Ranked variants of a minibinder against a lasso peptide biosynthesis protein

The target was a lasso peptide biosynthesis protein from Gammaproteobacteria.

Target sequence: MDKIGGIEIKVAKNWIMNAMAIGERENDRLLSDIFSVYLESMLHNQWRGACHDLSTAFYMTLSEYDLKPTLCTGVVRSESNDLFDHSWVEINNKIYDFAICYPLTQGKVVSPPIFA

Starting binder sequence: NLYPENVYTDDDYAELDDAMNAGFGGGGADDDDTSPAAYERRFRRFLSVMLRLLRKRRRKRAEAEAAAQ

Predicted complex (target, then binder):
Amino acid sequence: MDKIGGIEIKVAKNWIMNAMAIGERENDRLLSDIFSVYLESMLHNQWRGACHDLSTAFYMTLSEYDLKPTLCTGVVRSESNDLFDHSWVEINNKIYDFAICYPLTQGKVVSPPIFA
Amino acid sequence: NLYPENVYTDDDYAELDDAMNAGFGGGGADDDDTSPAAYERRFRRFLSVMLRLLRKRRRKRAEAEAAAQ
Repeated sequence: MDKIGGIEIKVAKNWIMNAMAIGERENDRLLSDIFSVYLESMLHNQWRGACHDLSTAFYMTLSEYDLKPTLCTGVVRSESNDLFDHSWVEINNKIYDFAICYPLTQGKVVSPPIFA
Repeated sequence: NLYPENVYTDDDYAELDDAMNAGFGGGGADDDDTSPAAYERRFRRFLSVMLRLLRKRRRKRAEAEAAAQ
């Protein structure tokens, strides 16, 4: 009803609007456009637990636009104190990670999407 | 749609999902091929669809900005 991919639509809209606002403020509109399409597509298609594939695709997309991304991997700690492998993208030492909000198991949530 | 400029149809999202599943999900079980080239081929379809959708979005933004002048 008022959800996309199991997330309240108002929450998901706020996530995208926040990223778009930062992109406008920092003159990174292309980056925020791409991030927003990835975030919305992930939620619409319910691509849970797909951080490695999605971050790789995001990295490749950003590379096509010559934004010079770095594909990163590491270990993150969930709210339930479980450790899991995660991938994300960095540009100029800033983090761009939309998949962190959408784990395979909802109890593993670490963070809302990270844009810069 | 969560953002006004994301004017994608259900078919657009389904095409992207099909490409995701062919490259990363169920289709990622291609027999014995774990090479970088095979991985890149599976990503290529997804990337092609995503780039097309991004061009559509950017065109719509440009049209909306022009109309607002």

Every structure and binding change described here was predicted by computation, not observed in an experiment.

1. We began with Leu16Tyr+Leu47Met. Leu16, in the binder's first helix, lay against target Trp47, and Leu47, in its second, against target Met60, Thr61 and Glu64. Against the starting design, our running best, this variant lost on predicted affinity. The tyrosine met target Ser41 and Asn45 instead, while the methionine traded target Glu64 for Ala57. Taking a nonpolar partner from the tryptophan may have hurt, but neither mutation was tested alone.

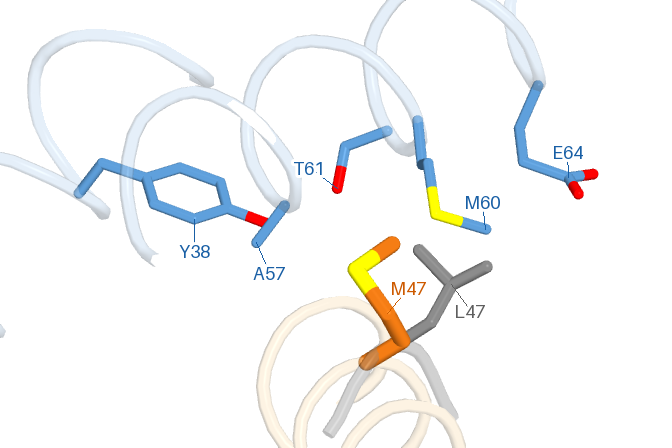
Leu47Met, with the old side chain in gray, the new one in orange, and target Tyr38, Ala57, Met60, Thr61 and Glu64 in blue. Throughout, dashed lines are the polar contacts of just the one model drawn; the discussion ignores those that don't recur across predictions.

2. Tyr13Leu changed a first-helix residue that touched target Glu40, Ser41 and His44, with a hydrogen bond to Glu40 and a backbone hydrogen bond to Asn45. With this mutation, the running best was matched in predicted binding. The leucine made no lasting target contact, and contacts in the binder's opening loop rearranged, perhaps compensating.

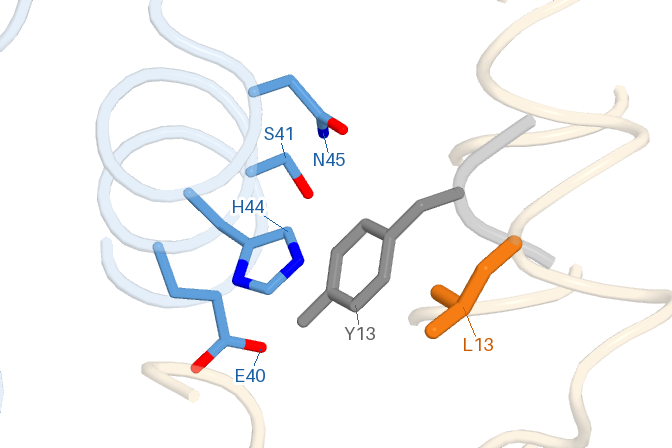
Tyr13Leu beside target Glu40, Ser41, His44 and Asn45.

3. Tyr8Gln replaced a ring in the binder's opening loop that rested on target Val37. The binder's computed affinity held steady. The glutamine only grazed target Val37 and Ser41, which suggested that the ring's packing had contributed little.

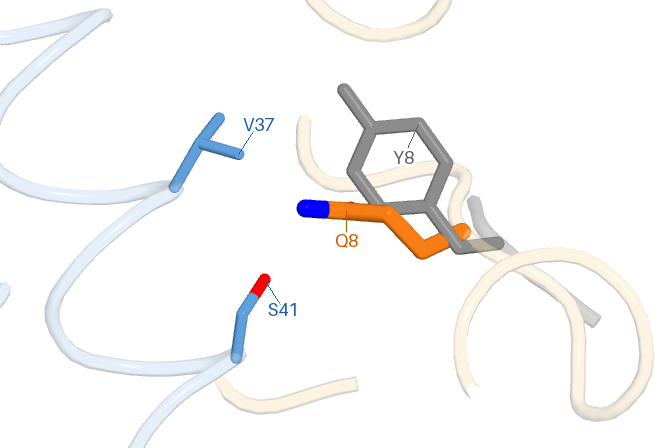
Tyr8Gln with target Val37 and Ser41.

4. Tyr13Ala removed the binder ring that lay along target Glu40, Ser41 and His44. Compared with the running best, the computed outcome was flat for binding. Alanine kept the contact with target His44 and the backbone bond to Asn45, while binder Tyr8 gained a hydrogen bond to target Ser41. In the starting design, the large ring appeared dispensable.

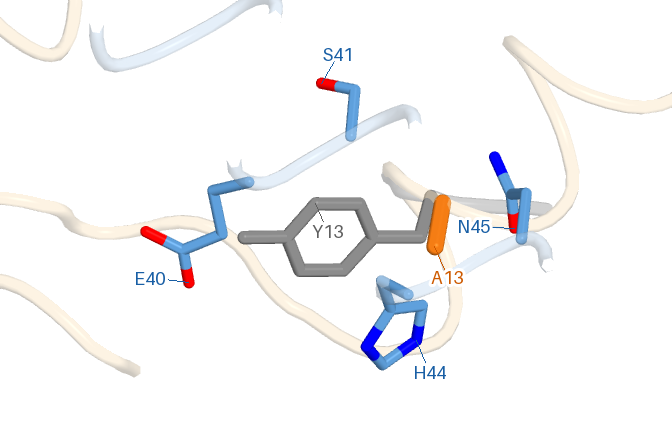
Tyr13Ala near target Glu40, Ser41, His44 and Asn45.

5. Arg57Leu altered the second helix, where the arginine touched target Asp33 and Val37 and formed a salt bridge with that aspartate. Against the running best, the variant won on predicted affinity and was carried forward. Leucine gave up the salt bridge but kept both neighbours and reached target Met20. Covering nonpolar methionine and valine side chains was probably worth more than a charge pair competing with water.

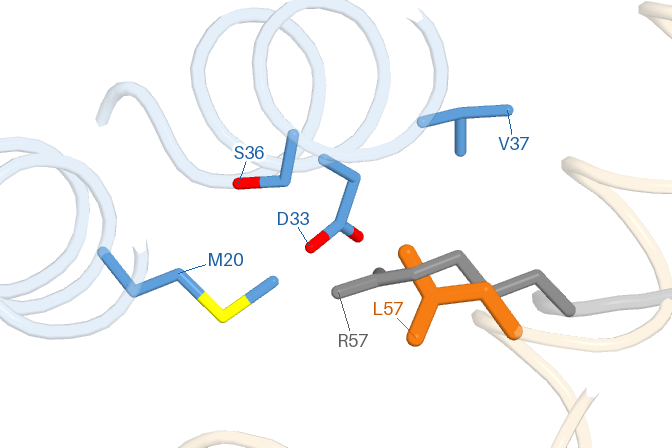
Arg57Leu among target Met20, Asp33, Ser36 and Val37.

6. Phe24Lys+Met50Ile involved both binder helices: Phe24 in the first lay against target Asp53, and Met50 in the second against target Val37 and Tyr38. With the pair in place, the running best was equalled in modelled binding, and it stayed. The lysine formed a salt bridge with target Asp53, while the isoleucine kept only Tyr38. A gain and a loss may have cancelled, or both may have been small.

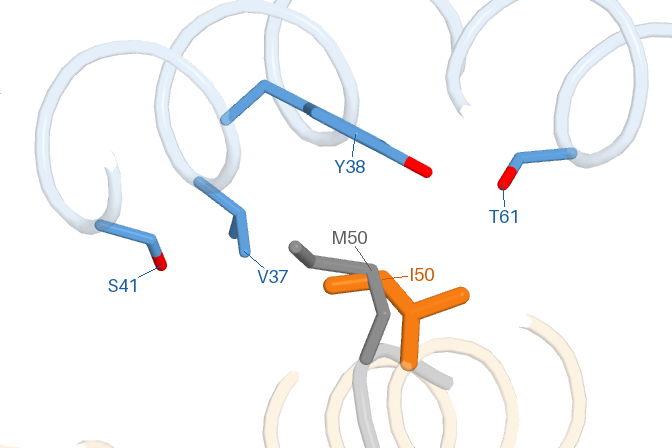
Met50Ile with target Val37, Tyr38, Ser41 and Thr61.

7. Leu57Thr replaced the binder leucine spanning target Met20, Asp33 and Val37. Through this mutation, the binder's predicted affinity fell. Threonine reached only the valine. It is shorter, more polar and less suited to a helix, so, taken with the arginine result, this position seemed to want a nonpolar side chain long enough to reach target Met20.

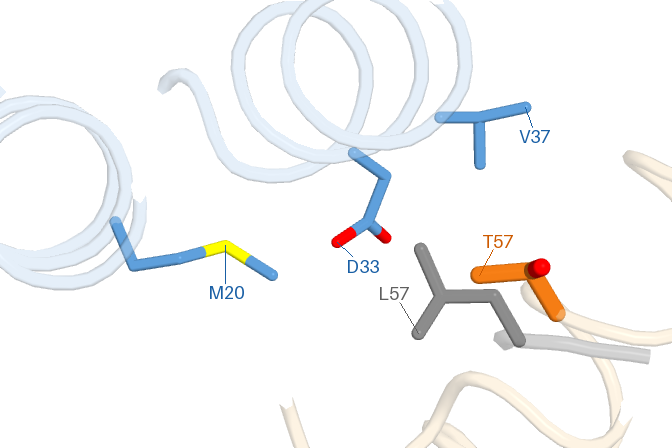
Leu57Thr beside target Met20, Asp33 and Val37.

8. Tyr13Thr came next, in a binder now carrying Leu57, where the tyrosine hydrogen-bonded to target Glu40 and touched Ser41 and His44. Relative to the running best, the computed outcome was strongly negative for binding. Threonine hydrogen-bonded to target His44 and kept the backbone bond to Asn45, but lost Glu40 and Ser41. Alanine had lost those too without penalty, so threonine's poor fit to a helix, or the changed background, may have mattered more.

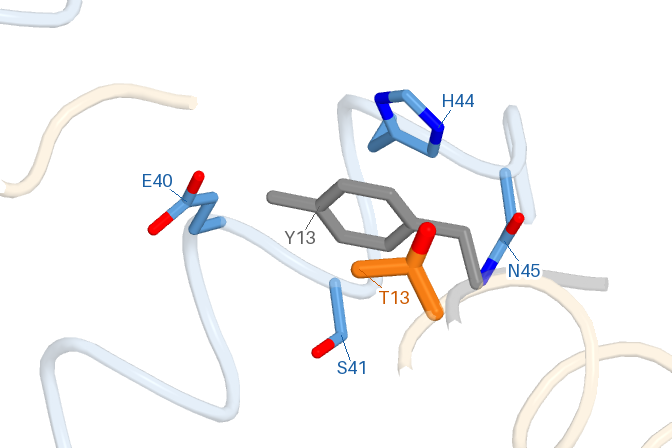
Tyr13Thr with target Glu40, Ser41, His44 and Asn45.

9. Tyr13Gln put a flexible amide in place of that same ring beside target Glu40, Ser41 and His44. Against the running best, this variant lost heavily on predicted affinity. Glutamine hydrogen-bonded to target His44, but the backbone bond to Asn45 disappeared, and binder Asp17 let go of target Asn45 and Trp47. The new polar pairing may have unsettled this stretch of the first helix.

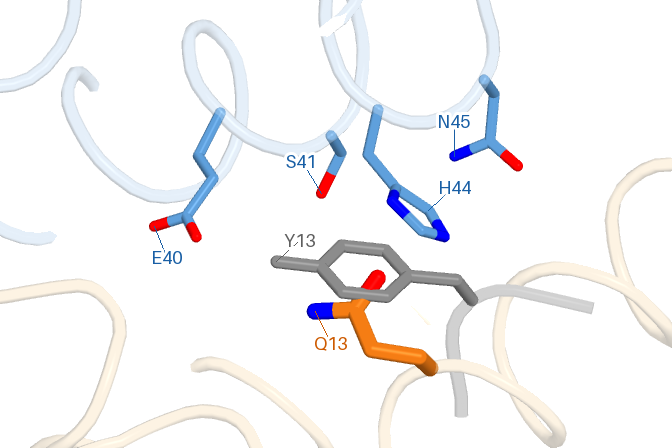
Tyr13Gln near target Glu40, Ser41, His44 and Asn45.

10. In Tyr3Val+Leu51Lys, the binder's loop tyrosine had touched target Ile16, Met20 and Glu40, hydrogen-bonding to the last, and its second-helix leucine had rested on target Tyr65. With these mutations, the running best was outperformed in predicted binding, and both were kept. Valine settled on target Ile16 and Met17, while lysine retained target Tyr65 and formed a salt bridge with Glu64. A compact nonpolar fit, the added charge pair, or both could have been responsible.

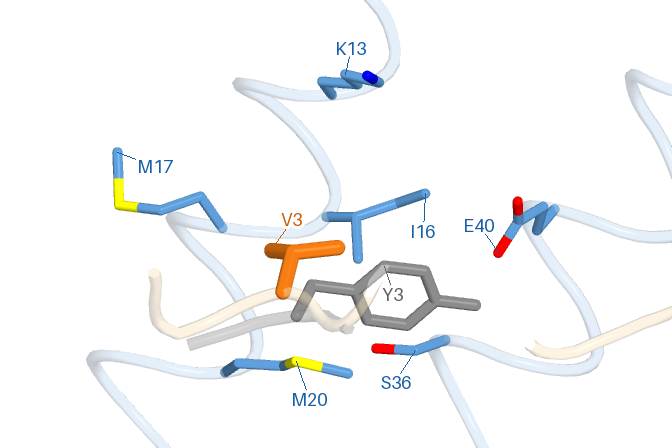
Tyr3Val with target Lys13, Ile16, Met17, Met20, Ser36 and Glu40.

11. Phe43Lys replaced a second-helix ring that covered target Thr56, Ala57 and Met60. The binder's modelled affinity rose, and this became the running best. Lysine touched only target Met60, but binder Phe24 picked up target Thr56 and Ala57, and binder Met20 reached target Asp53. Removing the bulky ring possibly let the first helix settle onto this patch.

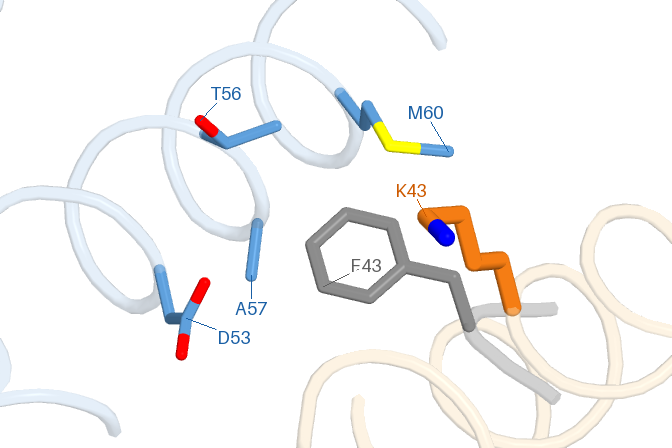
Phe43Lys beside target Asp53, Thr56, Ala57 and Met60.

12. Asp11Glu lengthened a first-helix side chain that had no persistent contact with the target. Set beside the running best, the computed outcome was neutral for binding. Glutamate found no steady partner either, as seemed reasonable for a change that preserved charge outside the interface.

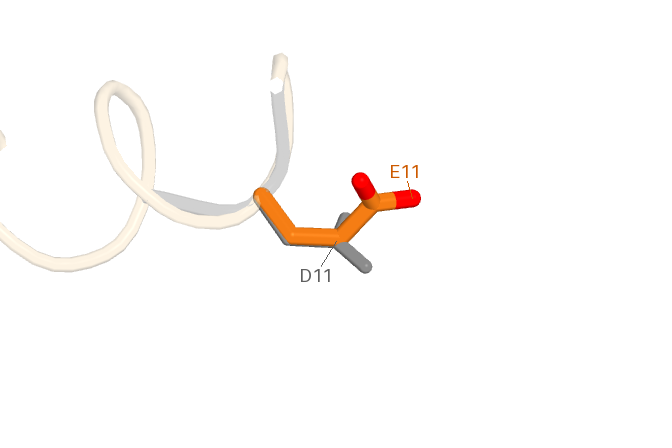
Asp11Glu, with no target residue near enough to draw.

13. Arg61Pro+Glu65Asp changed the far end of the second helix. Binder Arg61 lay against target Met20 and the like-charged Arg29, with salt bridges to target Glu24 and Asp33, while binder Glu65 paired with that Arg29. With both mutations made, the running best remained the better predicted binder. Neither new residue held a target contact. The lost salt bridges and proline's tendency to break helices were plausible causes, though the two mutations could not be separated.

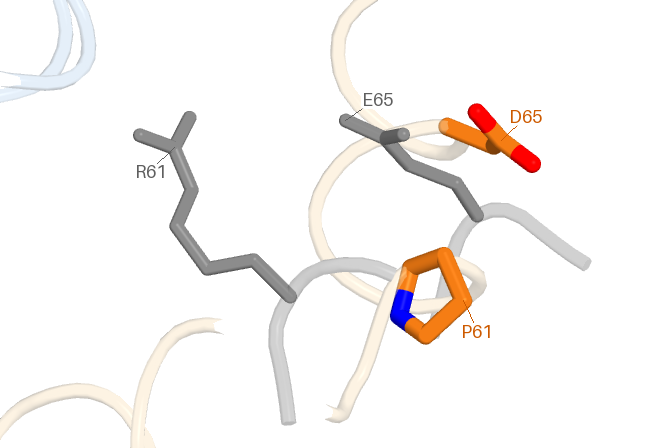
Arg61Pro+Glu65Asp, with the old binder laid onto the new pose and no target residue near enough to draw.

14. Tyr13Phe+Leu47Phe replaced the binder tyrosine hydrogen-bonded to target Glu40 and the leucine on target Met60 and Thr61. The running best was matched in predicted binding, and neither mutation was kept. Binder Phe13 lost that hydrogen bond but preserved the ring contacts and backbone bond, while binder Phe47 lay on target Ala57 and Met60. The hydroxyl seemed inessential, unless the second mutation masked its loss.

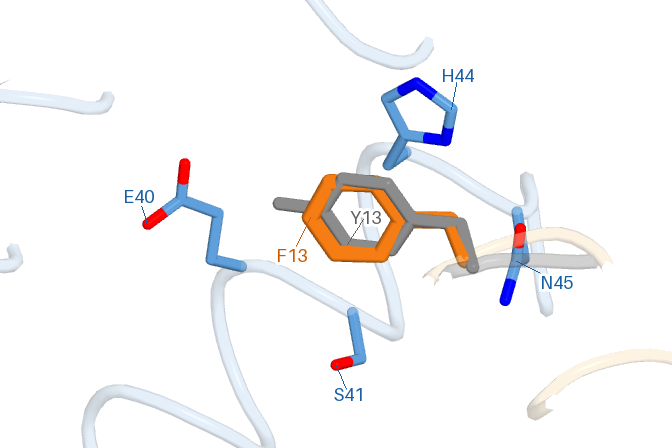
Tyr13Phe beside target Glu40, Ser41, His44 and Asn45.

15. Val3Phe enlarged the binder loop residue sitting on target Ile16 and Met17. With this change, the binder's expected affinity dropped. The ring kept target Ile16 but left Met17 for Met20, Ser36, Val37 and Glu40. Meanwhile binder Leu2 moved off target Met20 and Ala21, and binder Glu5 lost its salt bridge to target Lys13. Making room for the ring apparently cost the loop more than the broader contact repaid.

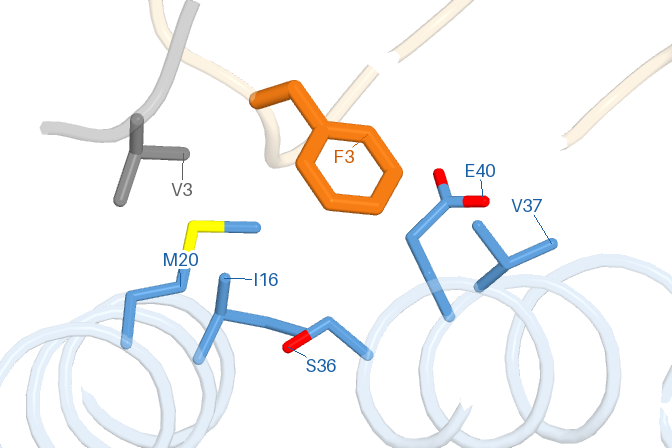
Val3Phe with target Ile16, Met20, Ser36, Val37 and Glu40, the old binder laid onto the new pose.

16. Tyr13Val+Leu16Lys changed neighbouring turns of the first helix, where the tyrosine lay along target Glu40, Ser41 and His44 and the leucine on target Trp47. Compared with the running best, the computed outcome was sharply negative for binding. The binder shifted on the target, with valine now touching that tryptophan and lysine holding no contact. Valine's low helix preference, a charge replacing a nonpolar contact, or both may have dislodged it.

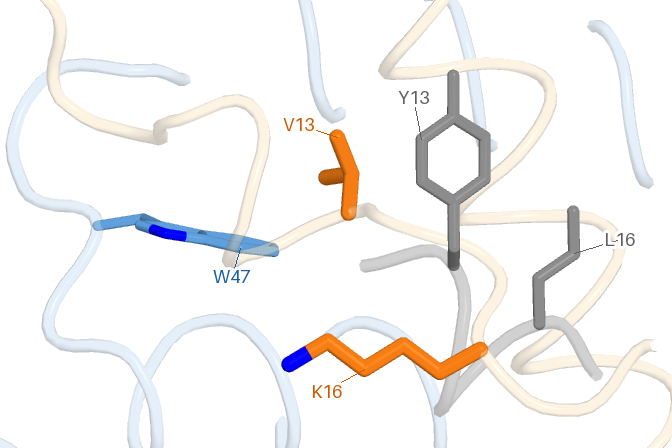
Tyr13Val+Leu16Lys with target Trp47, the old binder laid onto the new pose.

17. Met20Ile replaced the binder's first-helix methionine, which stretched across target Trp47, Asp53 and Leu54. Against the running best, the variant lost on predicted affinity. Isoleucine kept only the tryptophan, probably because its shorter, branched side chain lacked methionine's flexible reach.

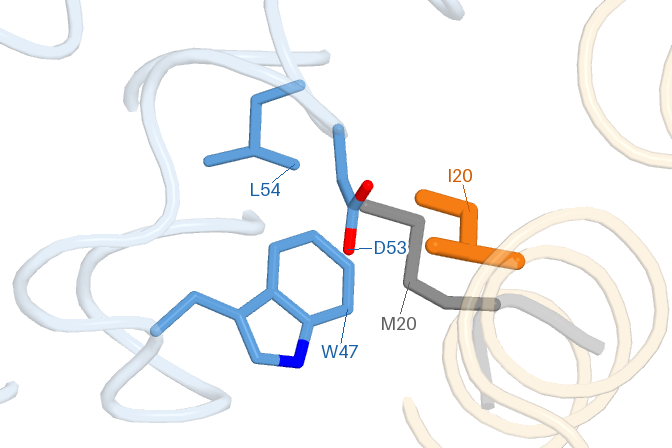
Binder Met20Ile beside target Trp47, Asp53 and Leu54.

The best design overall was variant 11, which carried Tyr3Val+Phe43Lys+Leu51Lys+Arg57Leu and was predicted to bind far better than the start, with a confidently modelled interface.

Final binder sequence: NLVPENVYTDDDYAELDDAMNAGFGGGGADDDDTSPAAYERRKRRFLSVMKRLLRKLRRKRAEAEAAAQ

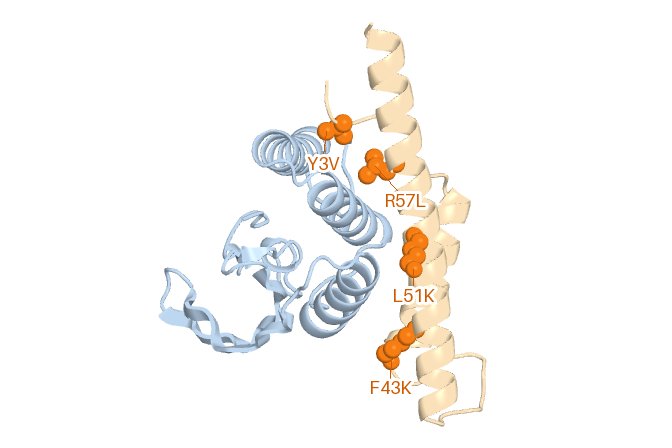
The whole final complex, with the target in pale blue, the binder in pale orange and the side chains that differ from the start as orange spheres.

So what did this target want? Along the binder's second helix, the predictions favored leucine at 57, reaching target Met20 and Val37, and lysine over phenylalanine at 43, apparently leaving room for binder Phe24. They also favored, as a pair, a compact valine at 3 against target Ile16 and Met17 and a lysine at 51 beside target Glu64. Binder Phe46, Leu47, Met50 and Leu54 supplied nonpolar packing, though none was tested alone, and binder Arg61 and Glu65 supplied salt bridges.

On the first helix, the predictions favored keeping a long, flexible methionine at 20 and, on the evidence of paired mutations only, leucine at 16, both against target Trp47. Binder position 13 was safest as tyrosine: phenylalanine was tolerated in a pair, and leucine and alanine in the starting design. The predictions argued against threonine or glutamine at 13, threonine at 57, isoleucine at 20 and phenylalanine at 3, and against the combinations Tyr13Val+Leu16Lys, Leu16Tyr+Leu47Met and Arg61Pro+Glu65Asp.